# Minibinder design against a Dadabacteria response regulator receiver protein

The target is a response regulator receiver protein from unclassified Candidatus Dadabacteria.

Target sequence: MAGTNQYPKIIVVLDDLFFSSKIKEAAKSLDLNLEFTKNTNGLIQKLKSEKPSLIIFDLNSKACNPLESIKEIKSLPDLNNIPILGYLSHIQTDLKDEAVKAGCDLVLPRSKFSKDLKEILTKYLTQKGQYST

Starting binder sequence: MSEYERLKARLRRLAKTDPPAFNFLRLFLLFYPAFEGDPEGRRSLLEQARRVLRRYERREAARAAQ

Backbone model:
């Protein structure tokens, strides 16, 4: 299968190699197509080509410029129906508010996302089956 | 009925015709139970739900004023 319908694809935009390894480990036993990127040049074309079921942003990533990427994704009709989950490392109310204004669908503390990674990903797979057409 | 249940019901109705609300709802249903025992985290999720609904209400009010 050319990556359509067999396993949901999740794209994670971050530049933290330690945390990306943690996410990979949590997803190791799951039937997920998980892709990581830190270079947001060409991100829009990648999203159009791969049509992931979820995009995850490290909102603290300076190299990934997440707020501008989120705004651009949400401005495009063929991409604005993809859920965007963002996480940040502290209670940064200003950054959280900016991410929501940019179109991020949900913002979580990094510690909470990190603690429950495997359970979160497992439940998302179960929920995705309900929305598959 | 709790605020969670009221917001969930409103979001489900909106999500039928509003893709941003549908995207949020899918994540909201996943994470609100996961924040059991974390009242500050749940408060933040409820605030985010209210923001989604308020944005839609502003759009509907603007449309009705035309």
């Amino acid at each position: 299968m050319a990556g359509t319908n067999q396993y949901p694809k999740i794209i994670v935009v971050l530049d933290d190699l330690f945390f990306s390894s943690k996410i990979k480990e949590a997803a190791k036993s799951l039937d997920l197509n998980l892709e990581f990127t830190k270079n947001t040049n060409g991100l829009i074309q990648k999203l159009k080509s791969e049509k992931p079921s979820l995009i995850i942003f490290d909102l603290n990533s300076k190299a990934c410029n997440p707020l501008e990427s989120i705004k651009e994704i949400k401005s495009l009709p063929d991409l604005n129906n993809i859920p965007i989950l963002g996480y940040l490392s502290h209670i940064q109310t200003d950054l959280k508010d900016e991410a929501v204004k940019a179109g991020c669908d949900l913002v979580l503390p990094r510690s909470k996302f990190s603690k429950d990674l495997k359970e979160i990903l497992t439940k998302y797979l179960t929920q995705k089956g309900q929305y598959s057409t | 009925m709790s605020e969670y249940e009221r917001l969930k019901a409103r979001l489900r109705r909106l999500a039928k015709t509003d893709p941003p609300a549908f995207n949020f709802l899918r994540l909201f249903l996943l994470f609100y139970p996961a924040f059991e025992g974390d009242p500050e985290g749940r408060r933040s999720l409820l605030e985010q739900a209210r923001r989604v609904l308020r944005r839609y209400e502003r759009r509907e009010a603007a449309r009705a004023a035309q």

All structures here, and all gains, losses and neutral effects, are computed rather than measured.

## 1. Phe35Leu

With Phe35Leu installed, the binder is predicted to be inferior to the starting design, which remains the current lead. Phe35, on binder helix 2, rests against the target's Leu108 and Lys112. Leucine loses both contacts and only grazes target Asp116, probably because it is too small to reach across this patch.

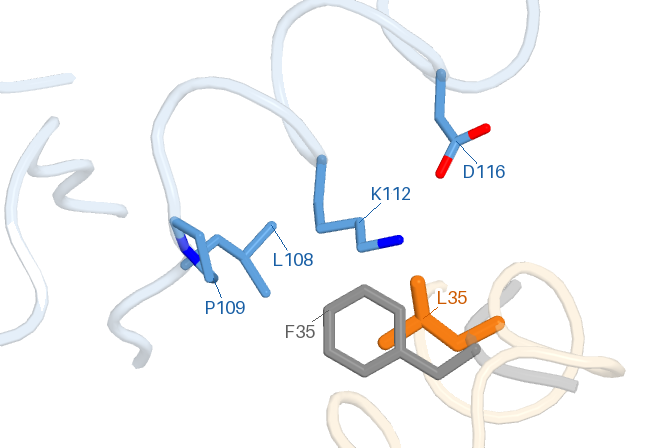
Phe35Leu near target Leu108, Lys112 and Asp116, with the old side chain gray, the new one orange and target residues blue. Only one of the repeated predictions is pictured each time, with dashes for its possible hydrogen bonds; the text follows the consensus of the predictions, so the two can differ.

## 2. Leu27Tyr

Scored against the current lead, the Leu27Tyr variant is predicted to bind far worse and is dropped. Leu27, on helix 2, sits among the target's Pro83, Leu85, Asp105 and Leu106. The tyrosine variant has no reliable modelled placement, so its contacts are unknown. A large ring with a hydroxyl may not fit this mostly nonpolar site.

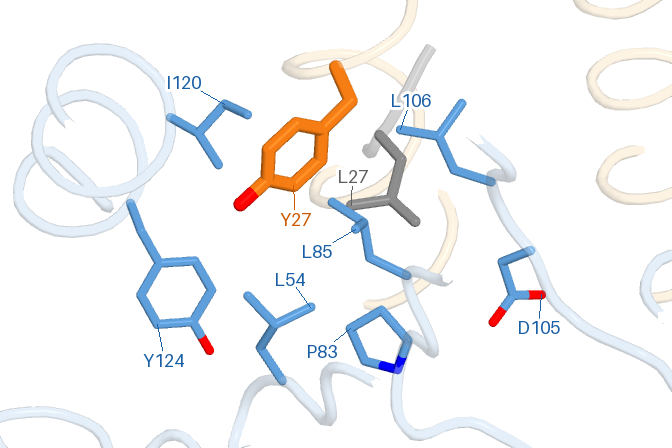
Leu27Tyr with target Pro83, Leu85, Asp105 and Leu106.

## 3. Pro20Gly and Ala34Lys

Pro20Gly and Ala34Lys together appear beneficial to predicted binding, and this variant becomes the current lead. Both lie on helix 2. Ala34 only brushes the target's Lys112, whereas Lys34 makes a backbone hydrogen bond to it and salt bridges with target Asp116 and Glu119. Position 20 has little contact before or after.

The binder also shifts: its Asn23 gains a hydrogen bond to the backbone of target Ser53, and its Leu27 trades target Pro83 and Leu106 for Leu54. Charge pairing and reseating may both help, but this variant cannot separate the substitutions.

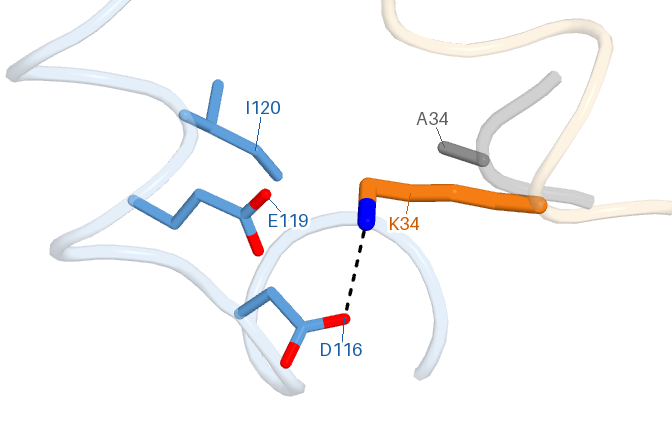
Ala34Lys with target Asp116, Glu119 and Ile120.

## 4. Phe35Trp

For predicted binding to the target, Phe35Trp is strongly unfavorable, so Phe35 stays. Tryptophan keeps the target's Leu108 and Lys112 but loses Pro109. Despite new contacts elsewhere, binder Lys34 loses its backbone hydrogen bond and binder Leu45 leaves target Leu106. With leucine also worse, the site seems sized for phenylalanine.

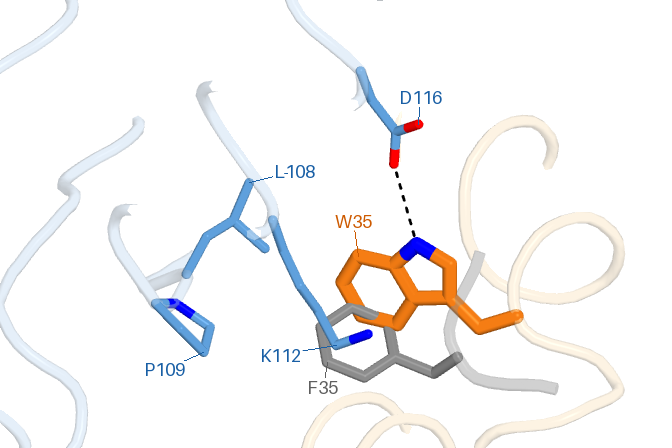
Phe35Trp with target Leu108, Pro109 and Lys112.

## 5. Phe24Leu and Arg55Asn

The Phe24Leu and Arg55Asn variant is predicted to bind the target far worse and is set aside. Phe24 on helix 2 lies against the target's Asp105, and Arg55 on helix 3 forms a salt bridge with it. Leucine hardly reaches this aspartate, and asparagine makes no lasting contact. Stripping both partners from Asp105 is a plausible cause, though each substitution's share is unknown.

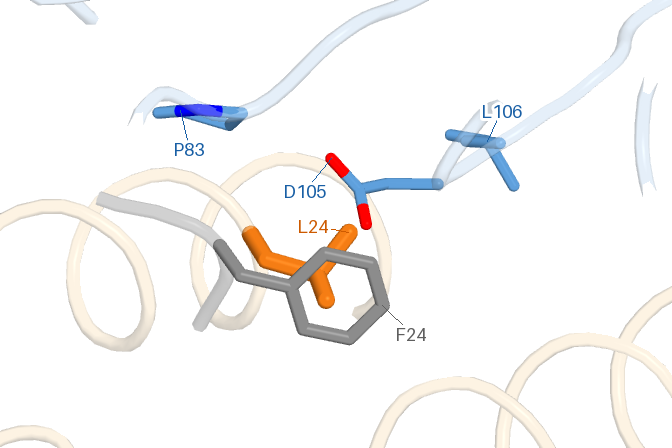
Phe24Leu with target Pro83, Asp105 and Leu106.

## 6. Arg55Lys

Arg55Lys weakens predicted binding, and arginine is retained. Lysine keeps the positive charge but loses the salt bridge to the target's Asp105, only skimming Gly103. Binder Arg59 also loses its hydrogen bond to target Asn80. Arginine's reach and broad guanidinium group seem to matter here, even with the like charge of target Lys74 nearby.

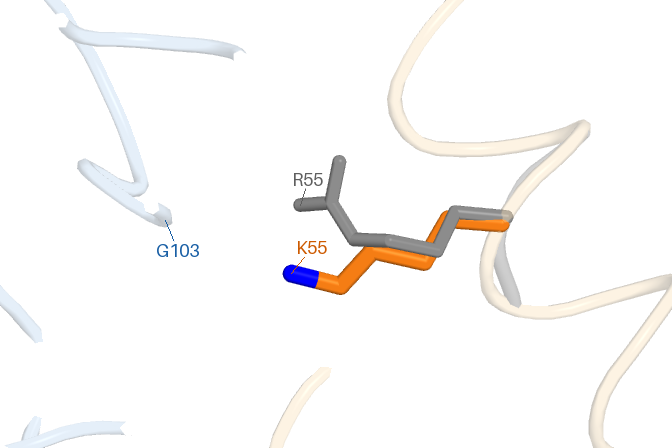
Arg55Lys near target Gly103, with the old binder superimposed on the new pose.

## 7. Leu30Ile

With Leu30Ile installed, the binder is predicted to be far superior, and it becomes the current lead. Leu30, on helix 2, contacts only the target's Lys123, while isoleucine also meets Ile120 and Tyr124. The two side chains are isomers, so the gain probably comes from shape: branching nearer the backbone suits this face of the target helix.

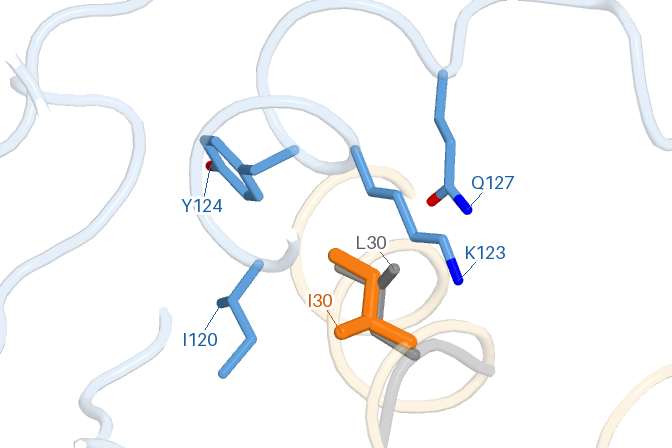
Leu30Ile with target Ile120, Lys123 and Tyr124.

## 8. Arg51Ala and Arg59Ser

Against the current lead, the Arg51Ala and Arg59Ser variant is predicted to bind far worse and is discarded. On helix 3, Arg51 leans on the target's Val100, while Arg59 hydrogen-bonds to Asn80 and lies against Asn81. Neither short replacement holds a contact, and either loss could account for the decline.

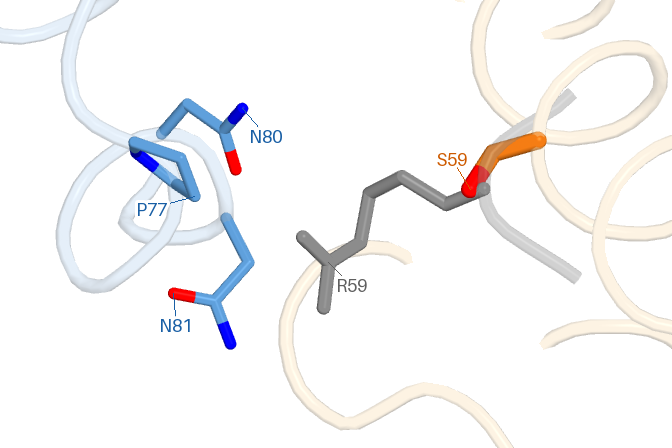
Arg59Ser with target Pro77, Asn80 and Asn81.

## 9. Ser44Asp

Ser44Asp appears inconsequential for predicted binding, so the lead keeps serine. On helix 3, a hydrogen bond to the target's Lys96 becomes a salt bridge. Either small polar partner seems adequate, perhaps because the cost of desolvating the added charge offsets its attraction.

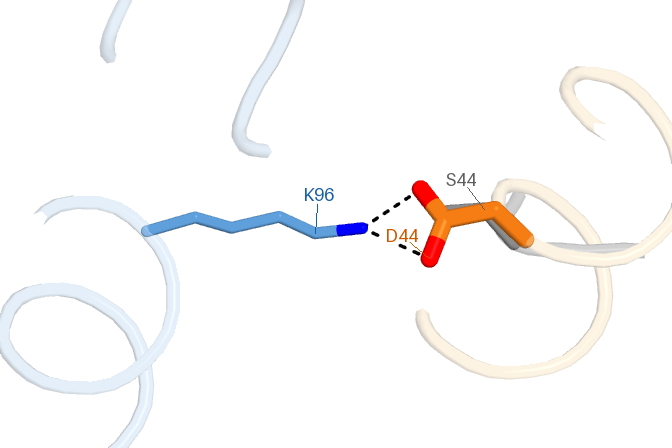
Ser44Asp with target Lys96.

## 10. Val52Thr

Val52Thr is predicted to be favorable for binding the target and joins the current lead. Val52, on helix 3, presses against the target's Asp105. Threonine keeps that contact and adds a hydrogen bond to the Asp105 backbone, while binder Arg55 gains contact with target Gly103. The likely benefit is a new polar bond with almost no change in shape.

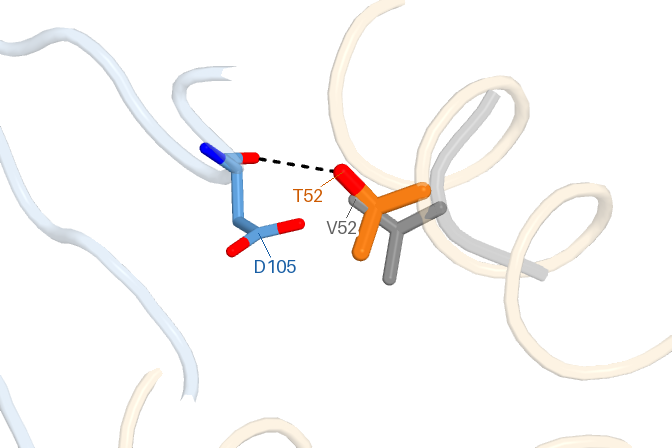
Val52Thr with target Asp105.

## 11. Ser44Tyr

The Ser44Tyr variant is predicted to bind the target far worse and is not kept. The ring lies against the target's Lys96 but loses serine's hydrogen bond. Farther away, binder Phe31 swaps target Phe113 for Leu106, and binder Arg12 leaves target Tyr131. Since aspartate is tolerated, bulk or the missing polar bond is the probable problem.

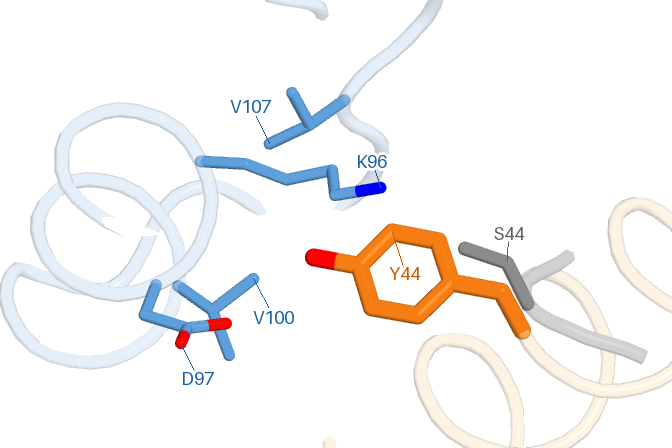
Ser44Tyr with target Lys96, Asp97, Val100 and Val107.

## 12. Phe22Met and Arg26Tyr

Phe22Met with Arg26Tyr weakens predicted binding, and neither is carried forward. On helix 2, Met22 loses phenylalanine's faint contacts with the target's Gln127 and Tyr131. Tyr26 lies against target Tyr124 and Tyr131 but lacks arginine's hydrogen bond to the Tyr124 backbone. These changes do not show which substitution is responsible.

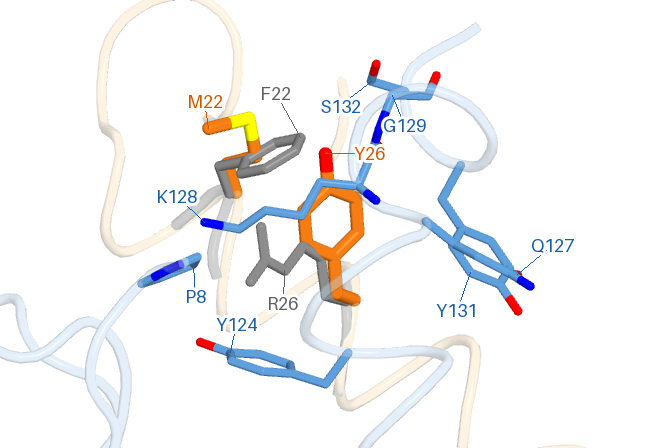
Arg26Tyr and Phe22Met with target Tyr124, Gln127 and Tyr131.

## 13. Ser44Gln and Arg51His

With Ser44Gln and Arg51His installed, the binder is predicted to be inferior, so the lead is unchanged. Glutamine gives up the hydrogen bond to the target's Lys96, and histidine scarcely reaches Val100. Binder Asn23 also moves from target Ser53 to Asn81. Both helix 3 positions loosen their hold, so both may contribute.

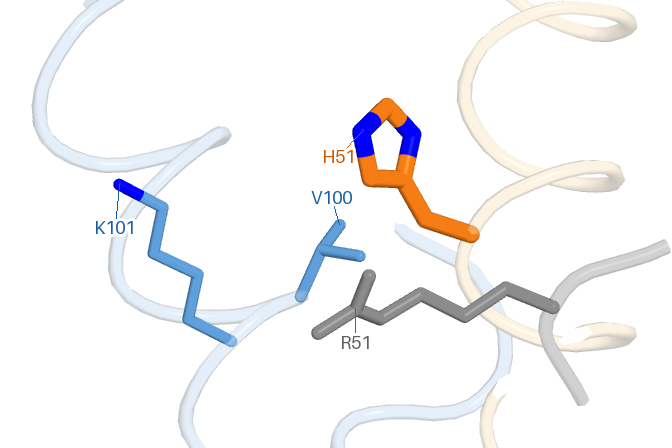
Arg51His with target Val100 and Lys101.

## 14. Asn23Tyr and Arg59Thr

Compared with the current lead, the Asn23Tyr and Arg59Thr variant is predicted to bind equivalently and is not adopted. Tyr23 loses the hydrogen bond to the target's Ser53 backbone but lies against Pro8, Ser53 and Tyr124. Thr59 loses target Asn80 and Asn81. Either the new packing offsets these losses, or the lost contacts matter little.

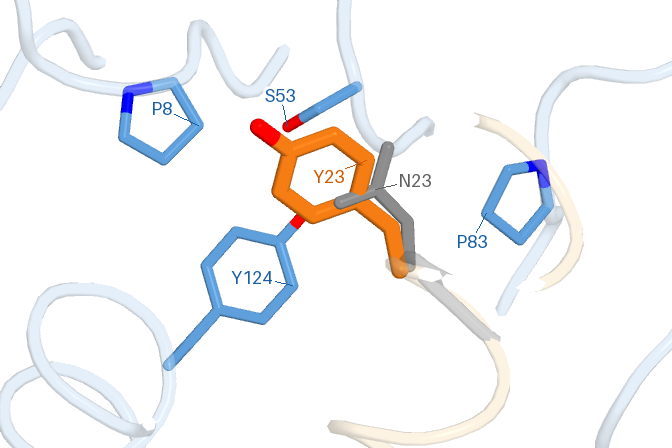
Asn23Tyr with target Pro8, Ser53, Pro83 and Tyr124.

## 15. Arg51Ile

Arg51Ile appears detrimental to predicted binding, and Arg51 stays. Isoleucine still contacts the target's Val100, so that contact does not explain the result. As in variant 13, binder Asn23 moves from target Ser53 to Asn81. Arginine's length or charge may help set the binder's position, which would fit the declines in variants carrying alanine or histidine here.

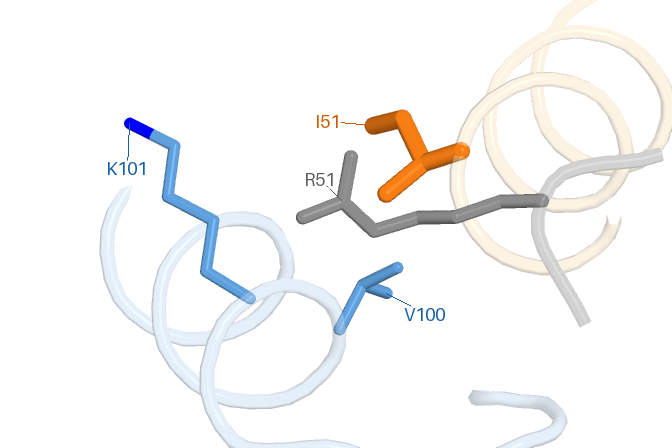
Arg51Ile with target Val100 and Lys101.

## 16. Asn23Ser

Asn23Ser has essentially no predicted effect on binding to the target, and the lead keeps asparagine. Serine preserves the hydrogen bond to the target's Ser53 backbone and the contact with Pro83. Together with variant 14, this suggests that position 23 is permissive.

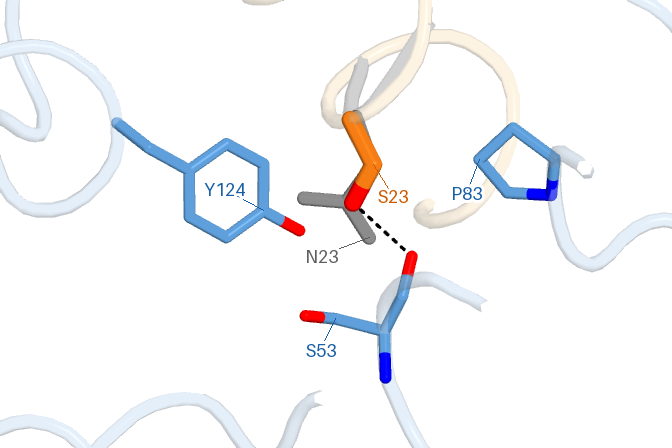
Asn23Ser with target Ser53, Pro83 and Tyr124.

## 17. Gly20Pro

The Gly20Pro variant, which restores the starting residue, is predicted to bind the target far worse, so glycine stays. Gly20 only grazes the target's Asn81 and Pro83, while proline sits against Asn81. Binder Asn23 again switches from target Ser53 to Asn81, and binder Phe24 leaves Pro83. Glycine therefore matters in its own right in this lead, probably by giving helix 2 the room or flexibility to settle.

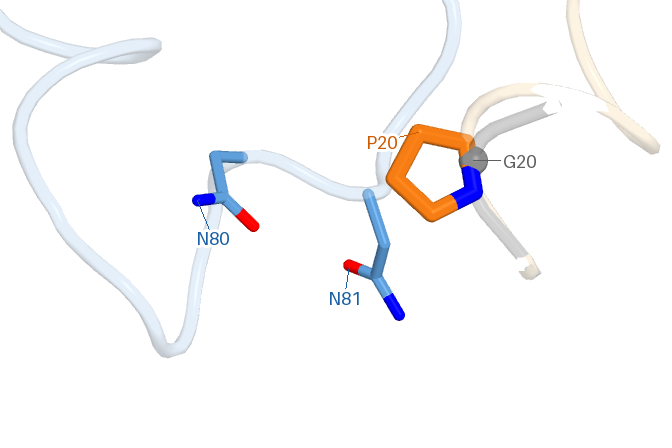
Gly20Pro near target Asn80 and Asn81, with the old binder superimposed on the new pose.

## 18. Arg26Val

Arg26Val leaves predicted binding about unchanged and is not taken up. Valine loses the hydrogen bond to the target's Tyr124 backbone but keeps contact with that residue and adds Gln127. Binder Asn23 gains a hydrogen bond to target Lys128, while binder Arg12 leaves target Tyr131. The lost bonds seem dispensable or replaceable, so the missing Tyr124 bond alone may not explain variant 12.

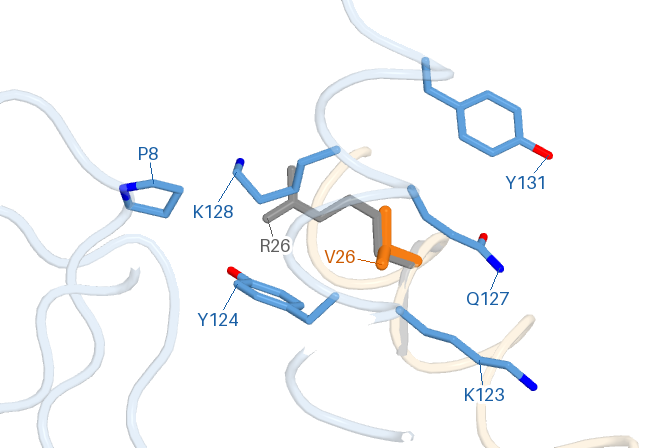
Arg26Val with target Tyr124, Gln127, Lys128 and Tyr131.

## Best design

Variant 10 is the best overall, carrying Pro20Gly, Leu30Ile, Ala34Lys and Val52Thr. It is predicted to bind far better than the starting design, with a confidently modelled interface.

Final binder sequence: MSEYERLKARLRRLAKTDPGAFNFLRLFLIFYPKFEGDPEGRRSLLEQARRTLRRYERREAARAAQ

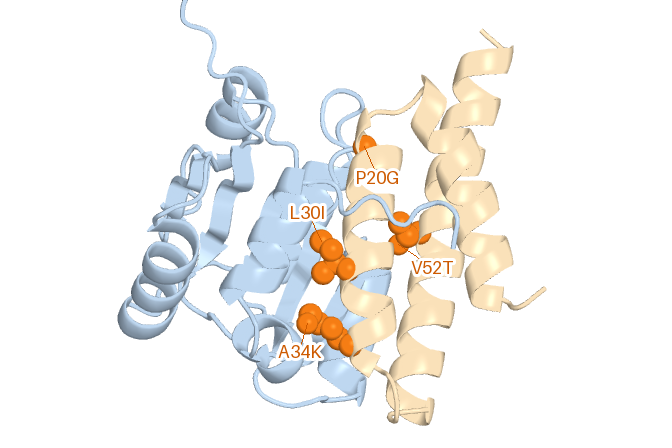
The final complex, with the target pale blue, the binder pale orange and side chains that differ from the start as orange spheres.

## What the target wants from a binder

The predictions favor closely fitted nonpolar side chains along binder helix 2. Leu27 meets target Leu54 and Tyr124, Ile30 covers target Ile120, Lys123 and Tyr124, and Phe35 rests on target Leu108 and Lys112. Binder Phe31, never varied, contacts target Leu85, Leu108, Phe113 and Ile120. Glycine is favored at binder position 20. Lys34 complements target Asp116 and Glu119, although its contribution is never isolated.

On helix 3, the predictions favor a small polar residue at 44 for target Lys96, arginine at 51 over target Val100, and Thr52 and Arg55 to engage the backbone and charge of target Asp105. Binder positions 23 and 26 allow more freedom.

They disfavor proline at binder position 20, tyrosine at 27 or 44, leucine or tryptophan at 35, and replacing Arg51 or Arg55, even with a residue that keeps the packing or the charge.